The target is ferrous iron transport protein A from Chloroflexota.

Target sequence: MSEVEVTDSFPLMFAEKGEVVWLTEIRSGDKLRRRLNELGLYVGMEVRVVQGSNSGPMILAVKNDTRLAVGRGMAQKIMVKRSKGAE

Starting minibinder sequence: DNYYYVKVTKDAIRFLDEDGNILQEWHIAGVLSDEELAEMILLVIKDIADKNDLDLEIIGASKDNPILVNGVTIYADEEGFTLLLKNRKR

This is the structural model for those sequences.
């Protein structure tokens, strides 16, 4: 039975204010991915949603309370799961 | 009576005190449409107000670029723009 694991991952744009999520994938080209990495956003990290709506831009807190403003297009391309998963 | 500024560029949003010191910075990841930028500015102001126990009102913007924030159109250019905020708490 393999249907258990697929339901945990979802686009960042659907994360709610105050939620802590774990980044699983960045679905972007290399240039944009490198830019995100330079800003401290990379696969395998936890981030907290500071402000946001389900369909608009978001503010994230990353390591050392750095703030990132993420647009809707990027929030659709970043896949996350809730941090309570298998950890 | 405190005044603050929010400076918006293509790469960042910065919250400034009256003297121009940067109090907080948000790095913009990716490209924002004019509508998304307006929404982001409201989110930033809410974040600032909550964090600092302020009640901020936008009372002006640099140049004649209209800003759609809660019904007001915002146009960011290559150099960006600056919002003047007033703290309404005494």

Nothing here is measured at the bench: every structure and every effect on binding is a computed prediction.

We begin with two substitutions in the binder's first helix, methionine 40 to phenylalanine and lysine 46 to leucine, and get a much poorer predicted binder than the start. Met40 originally rests against the target's Pro57, Met58, Ile59 and Ala69, while Lys46 lies against the target's Gln51, near the like charge of its Lys17. The variant cannot be placed reliably on the target. A rigid ring may fit badly where flexible methionine sits, but either change could be responsible.

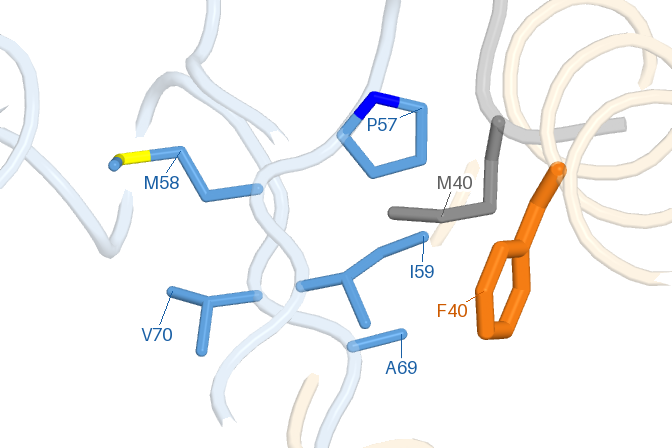
Methionine 40 to phenylalanine, with the old side chain in gray, the new one in orange, and the target's Pro57, Met58, Ile59, Ala69 and Val70 in blue. In every panel, a dashed line is a polar contact in that particular model; some don't hold up in repeat predictions, and the text doesn't count them.

In the same helix, leucine 43 to tyrosine with valine 44 to alanine also makes a far poorer predicted binder. Leu43 sits against the target's Gly52 and Pro57, and Val44 just grazes its Ile59. With both replaced, no dependable arrangement emerges. Tyrosine may be too bulky, or alanine may leave the helix less well supported.

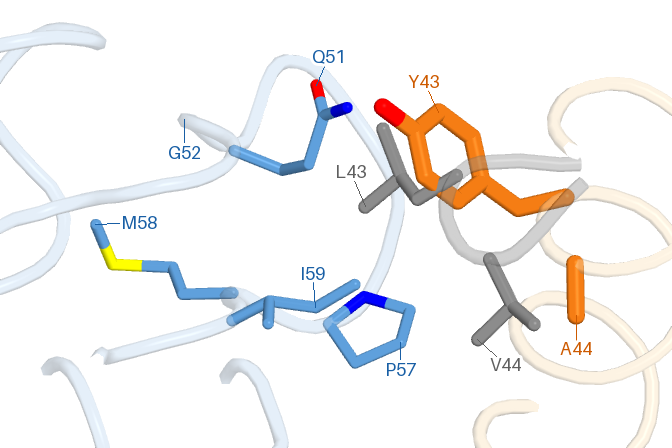
Leucine 43 to tyrosine and valine 44 to alanine, near the target's Gly52, Pro57 and Ile59.

Next we pair alanine 29 to lysine with methionine 40 to tryptophan, and predicted binding is much poorer. Ala29, in a binder loop, makes a backbone hydrogen bond to the target's Ala69, which Met40 also touches. The new contacts are uncertain. Both designs with an aromatic residue at 40 fare badly, suggesting limited room, though each carries another substitution.

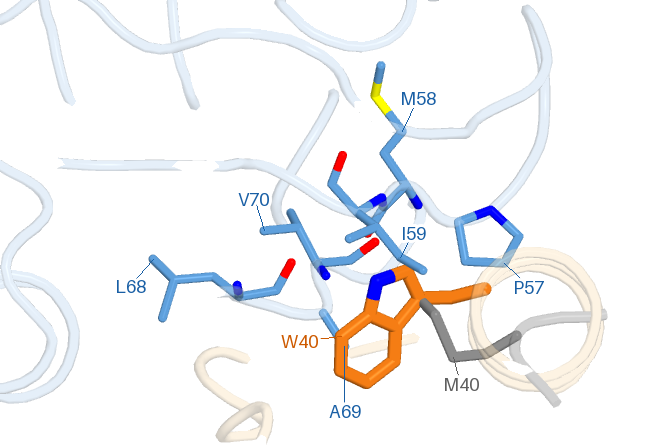
Methionine 40 to tryptophan, laid onto the earlier design's pose beside the target's Pro57, Ile59 and Ala69.

Histidine 27 to tryptophan, alone, yields a far poorer predicted binder. His27 lies on the binder's third strand, its backbone hydrogen-bonded to the target's Arg67 and Ala69 and its side chain against the target's Leu39 and Leu68. The variant has no well-defined docking, perhaps because the larger ring keeps the strands from pairing.

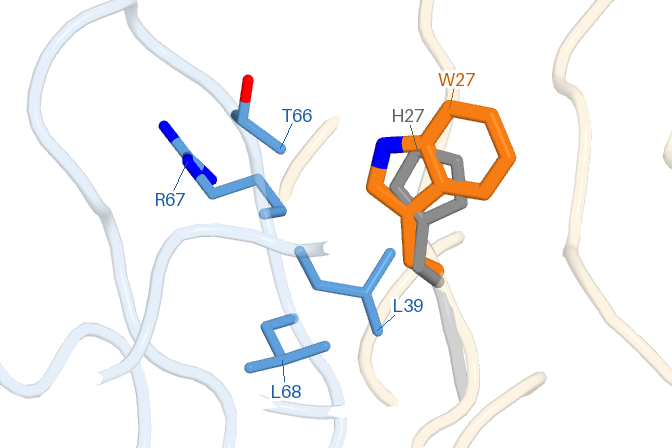
Histidine 27 to tryptophan, with the target's Leu39, Arg67 and Leu68.

Now take leucine 32 to methionine, in a loop, with valine 44 to leucine. This design is a much poorer predicted binder, with no trustworthy position on the target. The original residues make only glancing contact, Leu32 with the target's Val70 and Gly71, and Val44 with its Ile59. Such light contacts do not explain so large a loss.

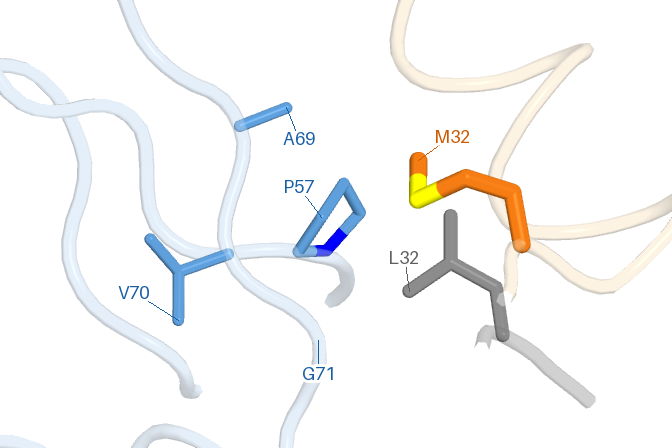
Leucine 32 to methionine, near the target's Ala69, Val70 and Gly71.

Changing tryptophan 26 to glutamine leaves a far poorer predicted binder. From the third strand, Trp26 leans on the target's Ile59 and Arg67; with glutamine, the modelled complex becomes uncertain. A broad aromatic ring suits both a hydrophobic side chain and an arginine, and glutamine probably cannot supply that surface.

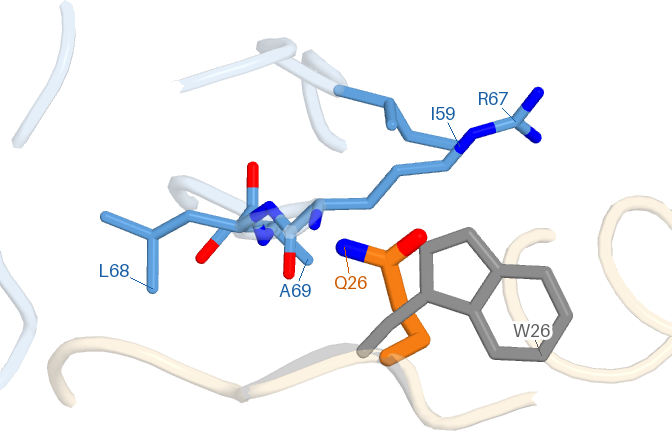
Tryptophan 26 to glutamine, beside the target's Ile59 and Arg67.

With leucine 43 to tyrosine and lysine 51 to methionine, the design is again a much poorer predicted binder. Lys51, in the first helix, sits near the target's positively charged Arg67, so a neutral residue might ease repulsion, yet no reliable complex appears. Tyr43 is common to two large losses, which casts suspicion on it without isolating it.

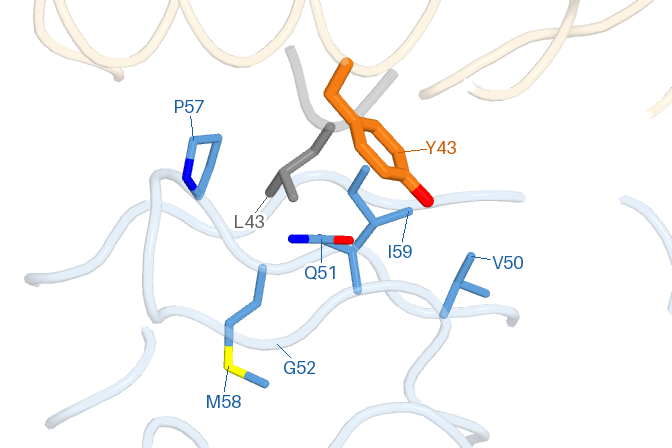
Leucine 43 to tyrosine, with the target's Gln51, Gly52, Pro57 and Ile59.

Aspartate 47 to leucine gives a poorer predicted binder, so the starting design remains the current lead. Asp47, on the first helix, touches the target's Gln51 and forms a salt bridge with its Arg67. The variant's placement is unclear, but leucine cannot pair with a charge, a likely reason for the decline.

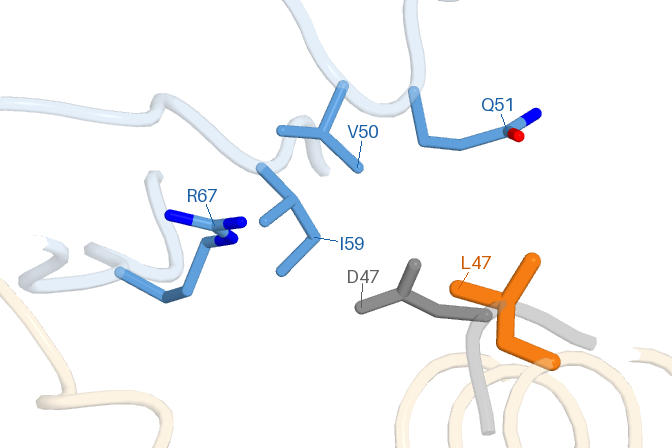
Aspartate 47 to leucine, near the target's Val50, Gln51 and Arg67.

On the third strand, glutamate 25 to threonine produces a far better predicted binder and becomes the current lead. Old and new side chains alike only brush the target's Arg67, and elsewhere the binder's Met40 loses contact with the target's Met58. The contacts do not account for the gain. One possibility is that threonine, which favors strands, steadies the segment carrying Trp26 and His27.

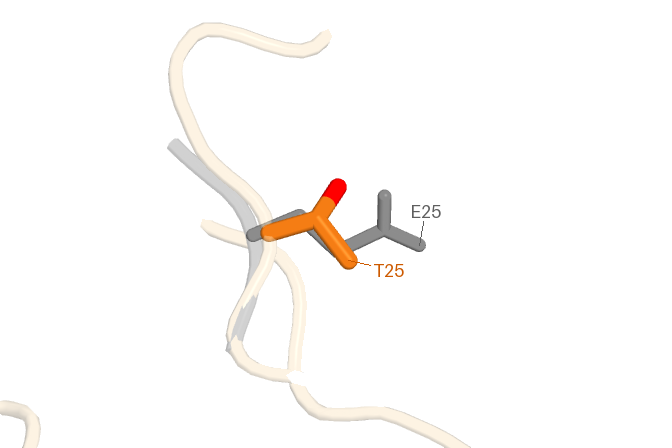
Glutamate 25 to threonine, with no target residue close enough to be drawn.

With Thr25 carried forward, aspartate 11 to serine makes a poorer predicted binder. Asp11, in a binder loop, lightly touches the target's Arg35, whereas serine keeps no lasting contact. The binder's Met40 also trades the target's Ile59 for its Val70. The cost may come from a lost charge attraction or from that altered packing.

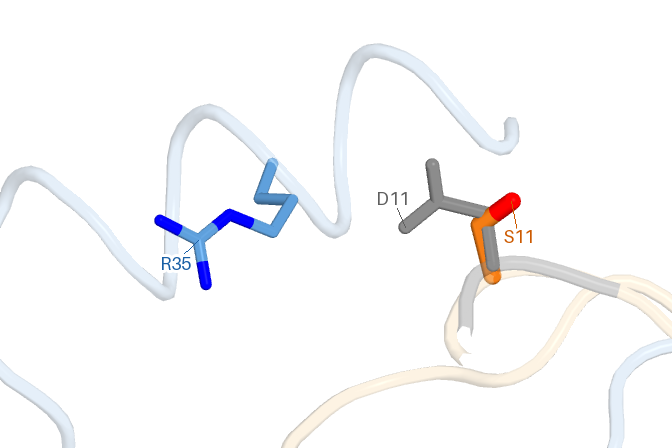
Aspartate 11 to serine, with the target's Arg35.

Combining lysine 7 to asparagine with alanine 29 to valine gives a better predicted binder, and both substitutions join the current lead. Position 7, on the first strand, has no stable contact with the target either way. Val29 keeps the backbone hydrogen bond to the target's Ala69 and adds packing against its Leu36. That hydrophobic contact is a plausible contributor, although we cannot separate the two substitutions.

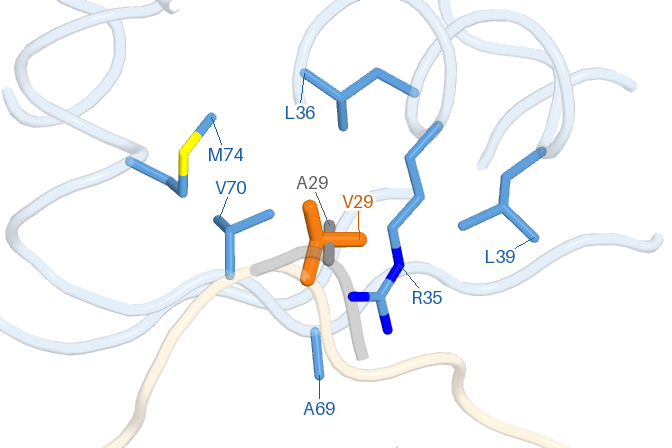
Alanine 29 to valine, among the target's Leu36, Leu39, Ala69 and Met74.

In the binder's second helix, leucine 68 to threonine results in a much poorer predicted binder. Neither residue steadily touches the target, yet the salt bridge from the binder's Asp47 to the target's Arg67 disappears. Threonine is more polar and less suited to helices, so it may disturb the interface through the binder's own fold.

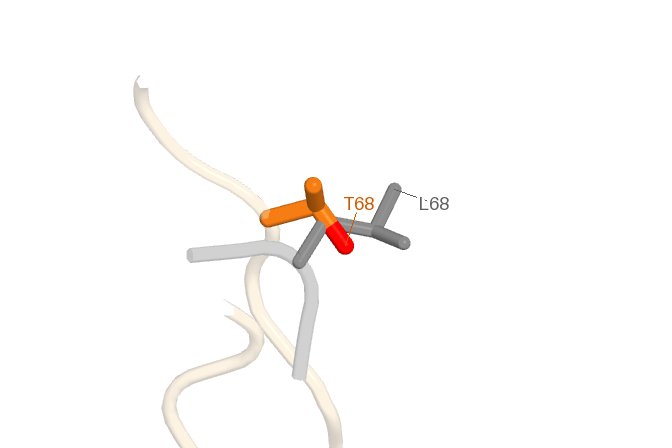
Leucine 68 to threonine, with the old binder laid onto the new pose and no target residue near enough to draw.

Lysine 51 to tryptophan leaves predicted binding about the same and is not kept. Where lysine brings a positive charge close to the target's Arg67, tryptophan lies against that arginine and the target's Asp65. The new packing may simply offset what lysine offers, such as attraction to the aspartate.

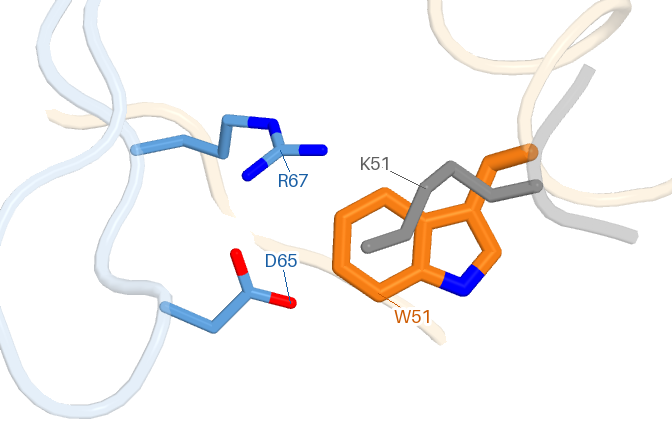
Lysine 51 to tryptophan, beside the target's Asp65 and Arg67.

Back on the third strand, isoleucine 28 to aspartate makes a far poorer predicted binder, with no credible docking. Ile28 only skims the target's Arg35 and Ala69, so direct contact explains little. Aspartate is charged and a poor strand former, and it may unsettle the segment that pairs with the target.

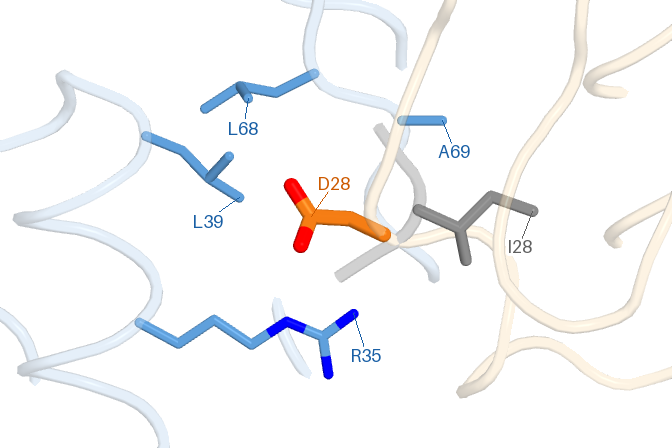
Isoleucine 28 to aspartate, laid onto the earlier design's pose near the target's Arg35, Leu39, Leu68 and Ala69.

Valine 6 to leucine, on the first strand, gives a better predicted binder, which takes over as the current lead. Neither side chain has a persistent contact with the target, so the interface offers no explanation. Leucine might fill the binder's interior better, but that is conjecture.

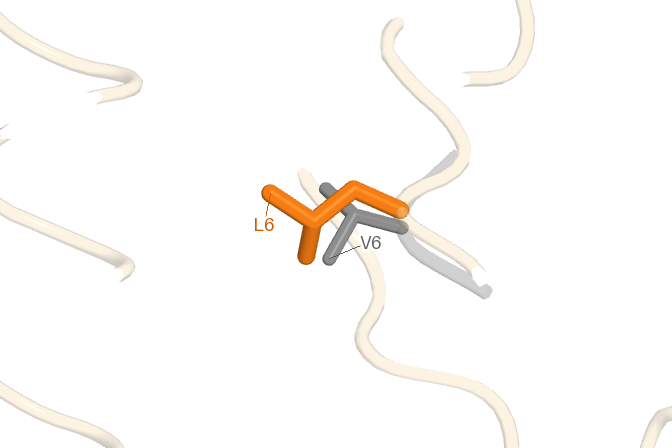
Valine 6 to leucine, with no target residue within drawing range.

With leucine 32 to phenylalanine, the design is a comparable predicted binder, and the current lead stands. Leucine only grazes the target's Val70 and Gly71, while the ring settles against both and against its Ala69. The binder's Glu39 also gains a salt bridge to the target's Arg72. Added contact does not necessarily improve the prediction.

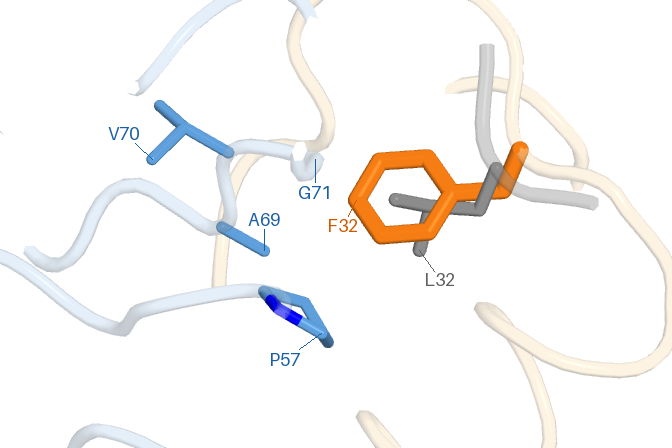
Leucine 32 to phenylalanine, with the target's Pro57, Ala69, Val70 and Gly71.

Aspartate 47 to glutamate with leucine 84 to isoleucine leaves predicted binding essentially unchanged, and neither is carried forward. In the current lead, Asp47 touches the target's Val50 and pairs with its Arg67. Glutamate preserves both interactions and adds packing against the target's Gln51 and Arg67, while the binder's Lys46 also picks up Gln51. Position 84, on the fifth strand, makes no steady target contact in either form. Set beside the loss with leucine at 47, this suggests that charge matters more there than length.

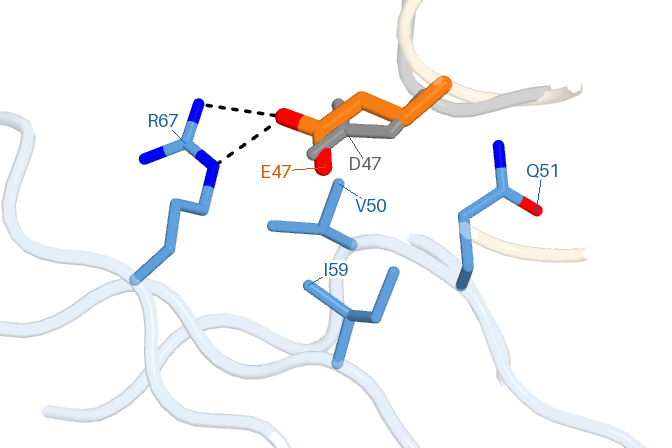
Aspartate 47 to glutamate, near the target's Val50, Gln51 and Arg67.

The best design overall carries valine 6 to leucine, lysine 7 to asparagine, glutamate 25 to threonine and alanine 29 to valine. It is a far better predicted binder than the start, and its interface is modelled with confidence.

Its sequence: DNYYYLNVTKDAIRFLDEDGNILQTWHIVGVLSDEELAEMILLVIKDIADKNDLDLEIIGASKDNPILVNGVTIYADEEGFTLLLKNRKR

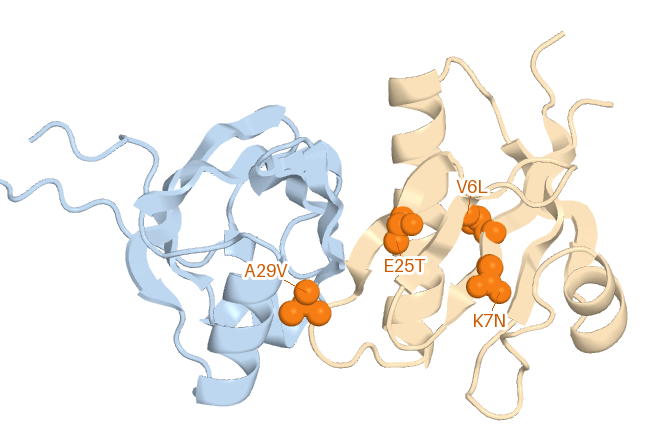
The whole final complex, with the target in pale blue, the binder in pale orange, and side chains that differ from the start as orange spheres.

So what does this target want? The predictions favor a binder strand that pairs with the target's backbone at Arg67 and Ala69, through His27 and the nearby loop residue Val29. They favor a broad aromatic at binder position 26, over the target's Ile59 and Arg67, and histidine rather than tryptophan at 27, against its Leu39. A small hydrophobic residue at 29 can reach the target's Leu36. Strand-friendly threonine at 25 and isoleucine at 28 are preferred despite their slight contact.

On the binder's first helix, the predictions favor nonaromatic hydrophobic residues, Met40 and Leu43, over the target's Pro57 and Ile59, although aromatic replacements appear only alongside other substitutions. Position 47 is best kept acidic to meet the target's Arg67. Around these, the binder's Glu36 hydrogen-bonds to the target's Arg72 backbone, and its Asp50 and Lys51 form salt bridges with the target's Lys17 and Asp65, respectively. Aromatics at binder positions 32 and 51 are tolerated without clear benefit.

Away from the main contacts, the predictions prefer leucine at binder positions 6 and 68 and aspartate at 11. They argue against large rings at 40 and 43, a bigger ring at 27, aspartate at 28, and giving up either the aromatic surface at 26 or the negative charge at 47.